# Designing a helical minibinder against a bacterial antibiotic acetyltransferase

This site on a bacterial antibiotic acetyltransferase mixes two kinds of chemistry. A helix and the loop after it present aromatic and aliphatic side chains among positively charged ones, so a binder has to cover greasy surface while leaving those charges paired or in water.

Target sequence: MLLKEYLKRWMWFKKKVKVMPGTIINGNTTIGFNSYVGYNCIISWSTIGNYVSIANNVNIGHGEHLTNDISTNVFFYKDKSVLTQLPIVIEDDVWIGTGAIILRGLKVGRGAIIGAGAVVTKDVPPYAIVVGVPARILRYRFDSSCILNIEKTSWWNLDVDEANKVIEKLREENIE

Starting binder, 64 residues: SVNLSEAEIALLREMLKDYSEHMAKVARAIKEAESAEKRQALIDDYDYVRDLFNPVLALYRASQ

Folding the sequences together gives this model.
């Protein structure tokens, strides 16, 4: 138990992942390299990509109860395995603002931005900015041709130095 | 006292080797920092990594 915790810390260190104090990372959650998780988060059953930035007090994958049975109490559920299903995917280069809540079974697309305090109840398209309760698309970061050019590079799979070179080239191309 | 297997002690040594190498590198970078902003970011990293590995170091010392 104790050695497993130290192995997790060592793995995060080697991947250049920071997980700040007060944050609880539950179960089979994985975090990609160069990602940051702020203070006092609760993150369960999530696959988190590379270069993800999660601010403070974020809740991802909180348990949910059935809404279509006579009772909402798990005491009466015929199949309690529903409480642990519906994994979450947070793709690369996502930024999640302070106090956001992301429900189970959702995919947050690469490069998306989740506004502070937003409650995400549906999948978020790549490069979308969503805000509010329930979260709605405010806008996209780029037009579709720019997104296509960024996606062709796969820059989020590179180390910081190589990624920076690719990003600089993309900046030059998109200024035109 | 703390009794760890030889394999567990070896694993802690590998963790602490990575830690020691990182801390030496960051300490050197702090001395050479070109701005107060860059220096503070390096100090913050130093403090984070120290806190991350302090329990590992304590366990290793207790096992010797």
């Amino acid at each position: 138990m104790l050695l497993k915790e130290y192995l997790k810390r060592w793995m995060w260190f080697k991947k250049k992942v920071k997980v700040m104090p007060g944050t609880i990372i539950n179960g089979n959650t994985t975090i990609g390299f160069n990602s940051y998780v702020g203070y006092n988060c609760i993150i369960s059953w999530s696959t988190i990509g590379n270069y993800v930035s999660i601010a403070n007090n974020v809740n991802i994958g909180h348990g949910e109860h059935l809404t279509n049975d006579i009772s909402t109490n798990v005491f009466f559920y015929k199949d309690k395995s529903v409480l642990t299903q519906l994994p979450i995917v947070i793709e690369d280069d996502v930024w999640i603002g302070t106090g956001a809540i992301i429900l189970r079974g959702l995919k947050v697309g690469r490069g998306a931005i989740i506004g502070a305090g937003a409650v995400v109840t549906k999948d978020v398209p790549p490069y979308a900015i969503v805000v509010g309760v329930p979260a709605r698309i405010l806008r996209y970061r780029f037009d579709s041709s720019c997104i296509l050019n960024i996606e062709k590079t796969s820059w989020w799979n590179l180390d910081v130095d190589e990624a920076n070179k690719v990003i600089e080239k993309l900046r030059e191309e998109n200024i035109e | 006292s703390v009794n760890l297997s030889e394999a567990e002690i070896a694993l802690l040594r590998e963790m602490l080797k990575d830690y020691s190498e990182h801390m030496a590198k960051v300490a050197r970078a702090i001395k050479e920092a070109e701005s107060a902003e860059k220096r503070q970011a390096l100090i913050d990293d130093y403090d984070y990594v120290r806190d991350l590995f302090n329990p590992v170091l304590a366990l290793y010392r207790a096992s010797q």

The site comprises target L3, Y6, L7, R9, W10, F13 and K14 on the helix and V17 to M20 in the loop. In the starting design, binder helix 1 lies against the target helix, while binder helix 2 spans both that helix and the loop. All structures and outcomes here are computed predictions, and none has been checked by experiment.

## The target helix and the binder framework

Trial 1 makes the replacement A41M in binder helix 2, and predicted binding is stronger. Neither alanine nor methionine keeps a contact with the target, so the contacts do not explain the gain. A41M becomes part of the running best.

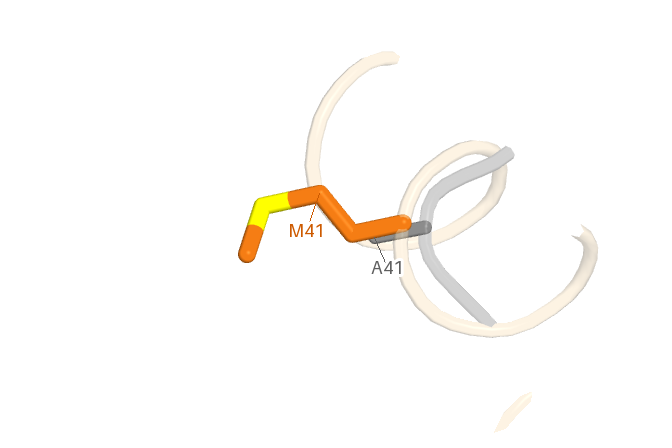
A41M, with no target residue near enough to draw; close-ups show the old side chain in gray, the new one in orange and any target residues in blue. Throughout, dashed lines are the polar contacts of just the one model drawn; the discussion ignores those that don't recur across predictions.

Trial 2 combines L11Y, M15R and D18Y in helix 1, and the modelled interface deteriorates sharply. In the running best, binder L11 and M15 rest against target L7 and W10, M15 also reaches target Y6, and binder D18 hydrogen-bonds to W10. The variant cannot be placed reliably on the target. Extra bulk and a charge in this hydrophobic patch are plausible causes, though no single replacement can be blamed. All three are dropped.

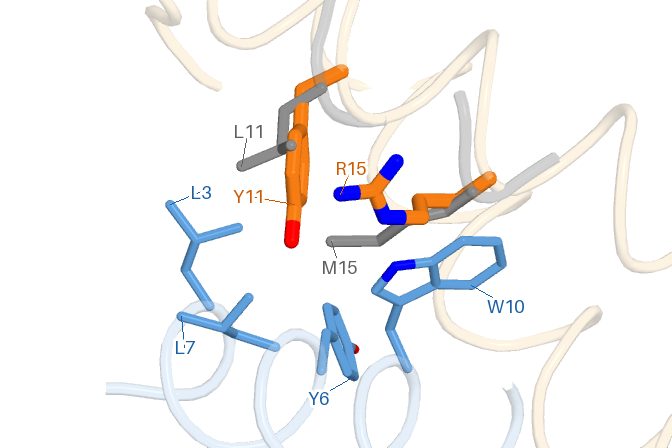
Binder M15R and L11Y beside target L3, Y6, L7 and W10.

With L52G in helix 2, trial 3 improves the modelled interface. The leucine lies against target R9 and F13, whereas glycine only grazes R9. Binder Y19 now meets target W10 and F13 as binder F53 loses both, and binder Y48 gains a backbone hydrogen bond with target R9. The benefit may come from this rearrangement more than from glycine itself. L52G is carried forward.

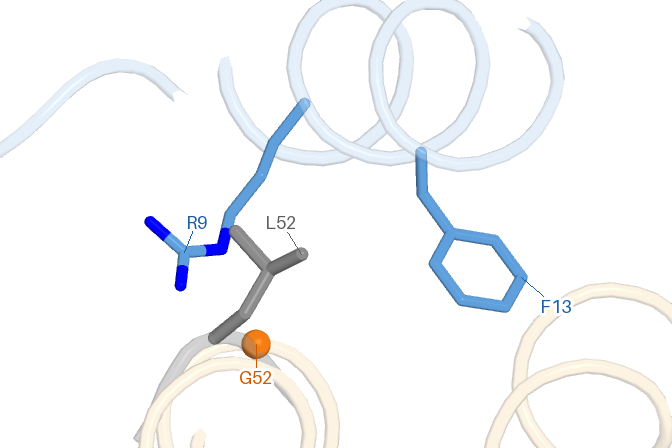
Binder L52G with target R9 and F13.

Trial 4 introduces Y19D in helix 1, and predicted affinity is far lower. The tyrosine ring covers target W10 and F13, while the aspartate variant has no dependable binding geometry. A small carboxylate probably cannot replace that aromatic packing, and it is costly to remove from water. The binder keeps Y19.

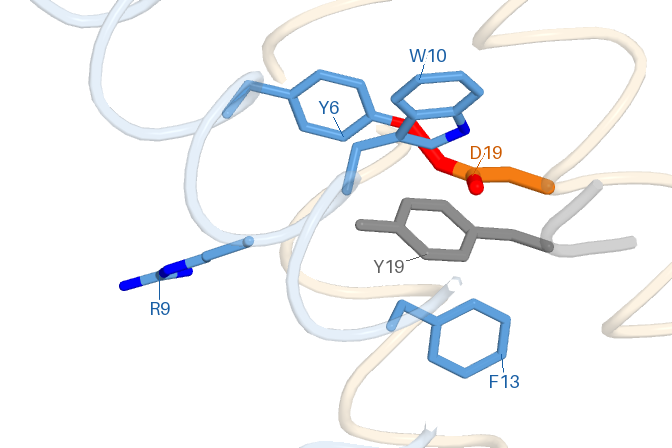
Binder Y19D among target Y6, R9, W10 and F13.

## The salt bridge and positions outside the contact surface

Trial 5 brings together K17R in helix 1 and K38T and D45E in helix 2, a set predicted to be neutral. Binder positions 17 and 38 have no lasting target contact before or after. E45 preserves the salt bridge that D45 makes with target K18, suggesting that the flexible lysine accommodates either acid. Binder M15 loses touch with target Y6 at no evident net cost. The running best is unchanged.

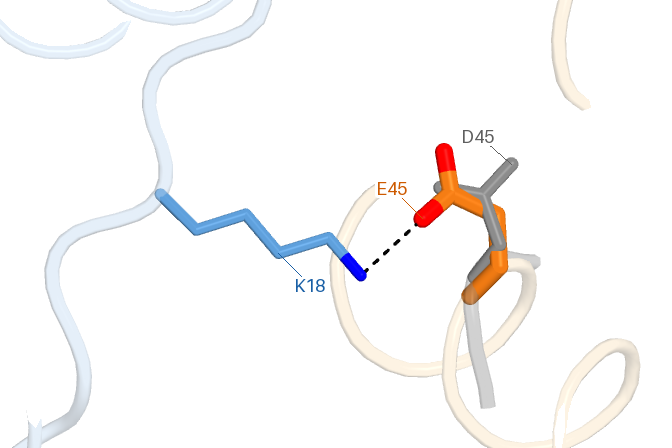
Binder D45E next to target K18.

Trial 6 takes K38T alone, and predicted binding stays about the same. Neither side chain engages the target, so the positive charge here appears dispensable. The replacement is not kept.

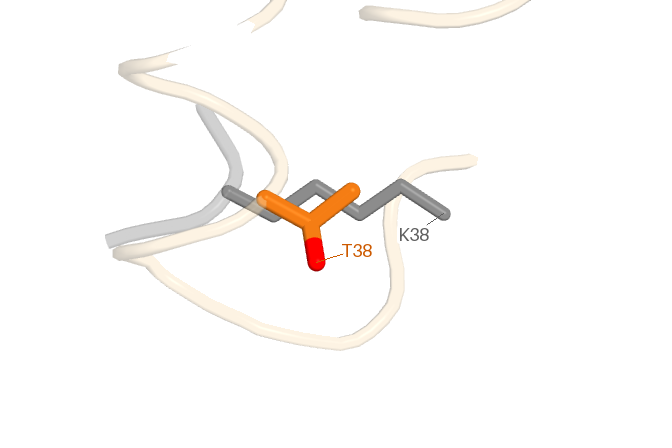
Binder K38T, with no target residue close enough to show.

In trial 7, F53Y in helix 2 leaves predicted affinity essentially level. Binder F53 has been out of steady contact since L52G, and adding a hydroxyl to the ring finds no partner on the target. The running best retains phenylalanine.

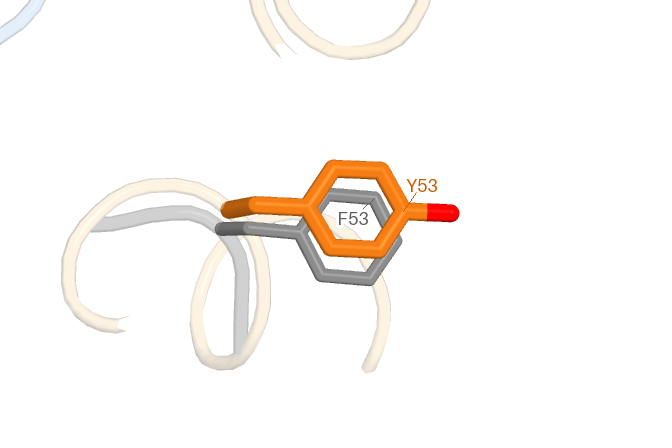
Binder F53Y, with no target residue within drawing range.

## Along the target helix and into the loop

Trial 8 joins L11F in helix 1 with D45S and L59V in helix 2, and the modelled interaction gets much weaker. Beforehand, binder L11 contacts target L7 and W10, binder D45 pairs with target K18, and binder L59 sits against target Y6. No trustworthy complex emerges for the variant. Phenylalanine may crowd its site, serine cannot form a salt bridge, and valine has less reach, but their effects cannot be separated. None is retained.

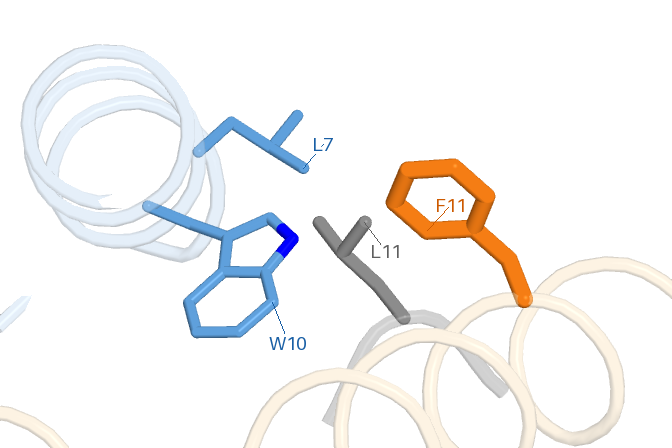
Binder L11F alongside target L7 and W10.

Trial 9, with E14V in helix 1 and Y48E and L59F in helix 2, is predicted to be deleterious. Binder V14 still touches target W10, and binder F59 adds target L2 to its contact with Y6.

The larger change is at binder position 48. Tyrosine lies against target R9, K18 and M20, with hydrogen bonds to R9 and the backbone of target V19. Glutamate keeps only K18 and forms a salt bridge with it, while binder D45 loses its own. Losing the tyrosine's loop contacts is a likely cause, although it is not isolated here. A new salt bridge from binder D18 to target K14 does not rescue the set, which is discarded.

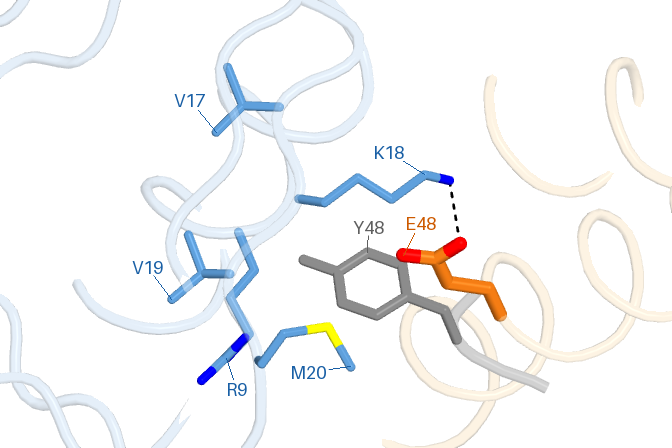
Binder Y48E with target R9, V17, K18, V19 and M20.

Trial 10 places A10N in helix 1, with little effect on the modelled interaction. Neither the methyl group nor the polar amide makes a persistent target contact. Alanine stays.

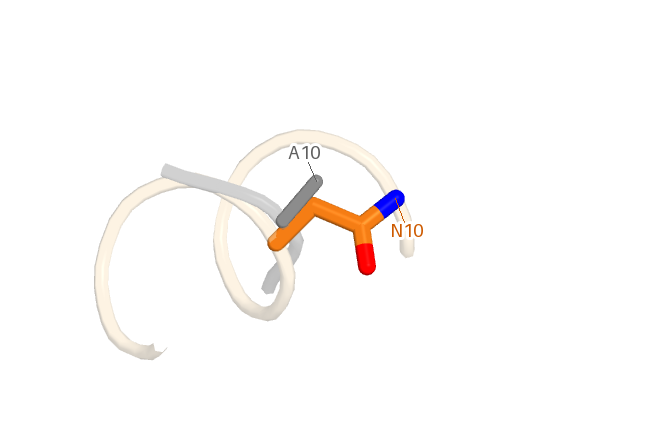
Binder A10N, with no target residue near enough to appear.

Trial 11 changes helix 1 through E8R, L11Q and Y19K, and predicted binding is far weaker. In the running best, binder E8 touches target L3, binder L11 meets target L7 and W10, and binder Y19 covers target W10 and F13. The variant's position on the target is uncertain. It probably suffers from trading hydrophobic packing for polar groups, and perhaps from bringing positive charge to an already basic site. The set is dropped.

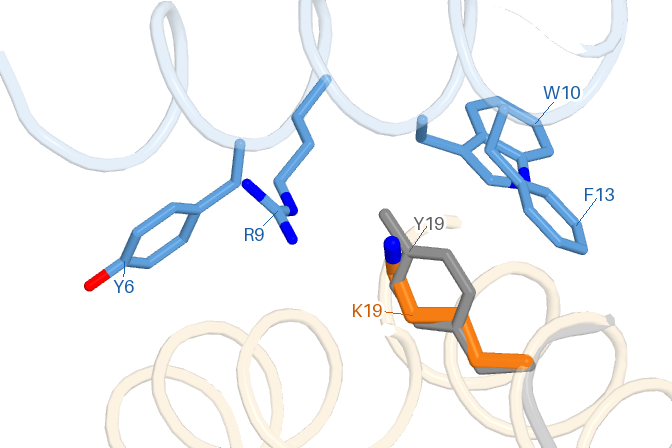
Binder Y19K, with the variant laid onto the earlier design's pose, near target Y6, R9, W10 and F13.

## The middle of binder helix 2

Trial 12 makes E32A in helix 1 together with G52L and F53Y in helix 2, and predicted affinity is higher. The restored binder L52 rests on target R9 and F13, while binder positions 32 and 53 remain without steady contacts. Binder Y48 gives up its contacts with target R9, and binder D18 stops packing against target W10 but keeps its hydrogen bond.

Leucine's removal and its return have thus both accompanied gains. Context may account for this, since binder Y19 now stays on target W10 and F13 with leucine present. F53Y alone is neutral in trial 7, but the shares of the three replacements here are unresolved. All three enter the running best.

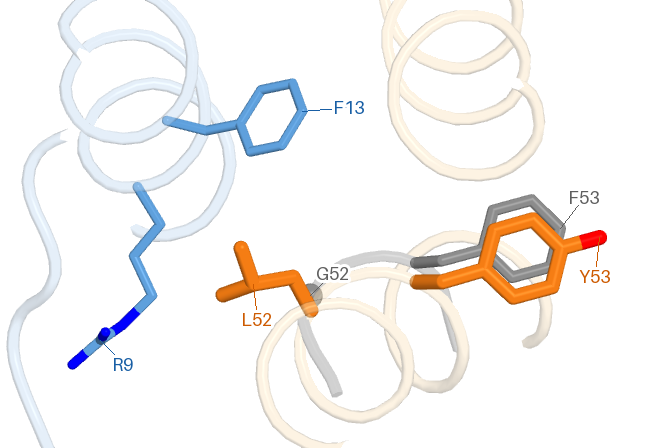
Binder G52L and F53Y with target R9 and F13.

After Y48A in trial 13, the modelled interface deteriorates greatly. Alanine keeps neither the ring's contacts with target K18 and M20 nor the hydrogen bond to the backbone of target V19. The salt bridge from binder D45 to target K18 also disappears. This single replacement suggests that tyrosine both grips the loop and helps position the lysine for its acidic partner. The binder keeps Y48.

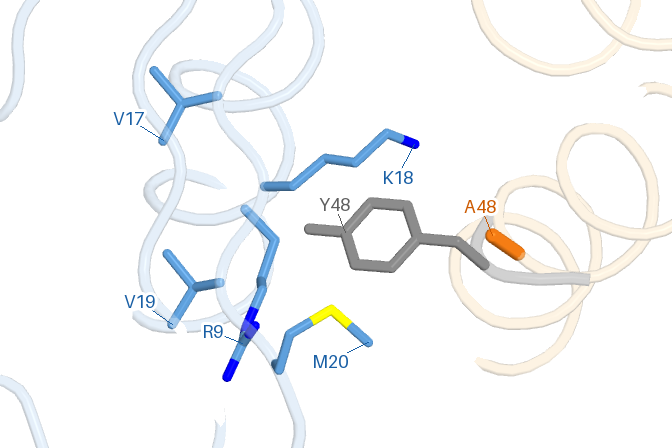
Binder Y48A beside target R9, V17, K18, V19 and M20.

Trial 14 groups K38T, Q40E and V49T in helix 2 and is predicted to be neutral. Binder positions 38 and 40 stay off the interface. Threonine at binder position 49 touches target F13 just as valine does, probably because the two share a similar branched shape. None of these is carried forward.

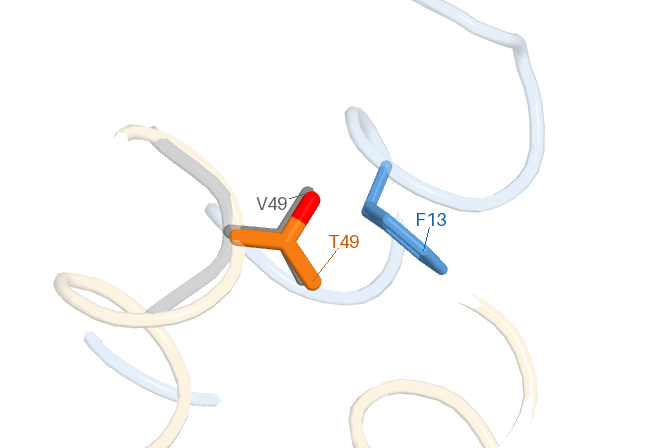
Binder V49T against target F13.

## The patch around target Y6 and the binder's connecting loop

Trial 15 combines M15F in helix 1 with P55I and L59H in helix 2, and the modelled interaction gets far weaker. Binder M15 spans target Y6, L7 and W10, but phenylalanine reaches only W10. Binder I55 and H59 still meet target Y6, and H59 adds target L2 and L3.

The binder also shifts, bringing its L4, L11 and L12 against target L3, M11 and L7, respectively. Binder E8 leaves target L3, and target W10 loses both its contact with binder E14 and its hydrogen bond with binder D18. A rigid ring may fit this patch less well than flexible methionine, although replacing proline could also reshape helix 2. The running best stands.

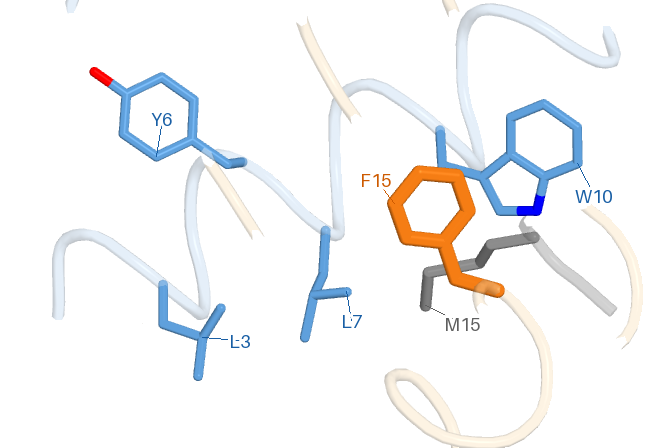
Binder M15F among target L3, Y6, L7 and W10.

Trial 16 puts E34K in the loop between the binder helices, and predicted affinity hardly moves. Neither residue holds a target contact, which may be why reversing the charge is tolerated. Glutamate is retained.

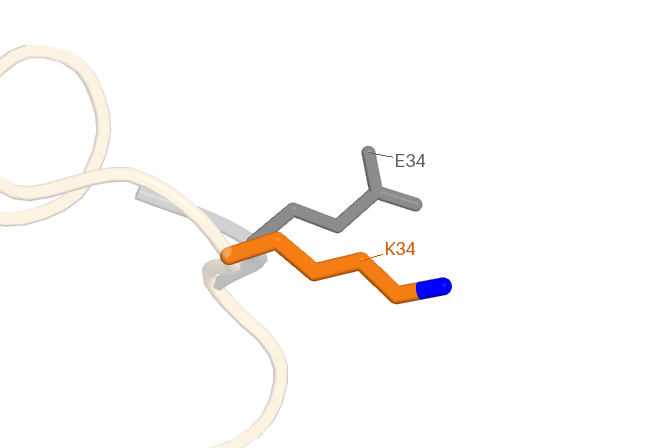
Binder E34K, with no target residue close enough to draw.

Trial 17 pairs E34K in that loop with A36G and D45E in helix 2, leaving predicted binding much as it is. Binder positions 34 and 36 do not engage the target, and binder E45 again maintains the salt bridge to target K18. Binder D18 regains packing against target W10 without a clear net benefit. The set is not adopted.

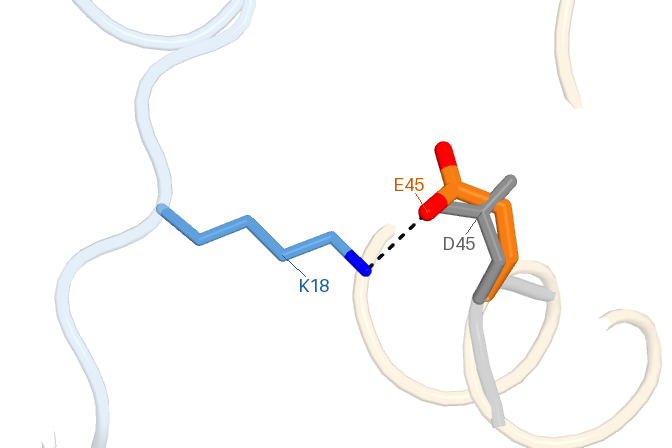
Binder D45E with target K18.

## The whole interface

The overall best is the design from trial 12: SVNLSEAEIALLREMLKDYSEHMAKVARAIKAAESAEKRQMLIDDYDYVRDLYNPVLALYRASQ

Its predicted binding is far stronger than that of the start, and its interface is modelled with confidence. It differs only by E32A, A41M and F53Y, none of which steadily touches the target, so their own contacts do not explain the gain. An indirect effect on how the helices sit is possible: binder Y19 has taken over target W10 and F13 from binder position 53, and binder L11 is no longer among the steady contacts.

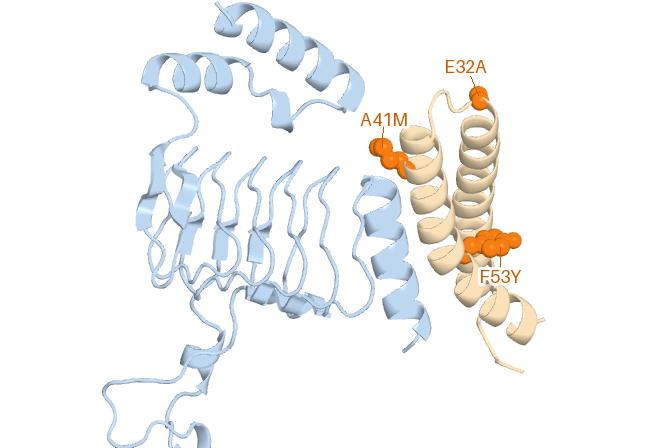
The final complex, with the target in pale blue, the binder in pale orange and side chains that differ from the start as orange spheres.

The predictions favor two aromatic anchors on the binder, each supported by a single replacement. Y19 covers target W10 and F13, and Y48 lies on target K18 and M20 while hydrogen-bonding to the loop backbone. Beside Y48, either aspartate or glutamate at binder position 45 pairs with target K18.

Support for the remaining positions comes from contacts and combined replacements. On binder helix 1, the favored arrangement has flexible, hydrophobic M15 across target Y6, L7 and W10, a hydrogen-bond acceptor at position 18 for W10, and E8, E14 and H22 against target L3, W10 and F13, respectively. On helix 2, valine or threonine at position 49 meets target F13, leucine at 52 meets target R9 and F13, and the binder's nonpolar P55, V56 and L59 surround target Y6.

The predictions disfavor small or charged side chains in place of either anchor, as well as combinations that put bulky rings or polar groups at binder positions 11 and 15. They tolerate changes of charge best away from the interface, as at binder positions 34 and 38.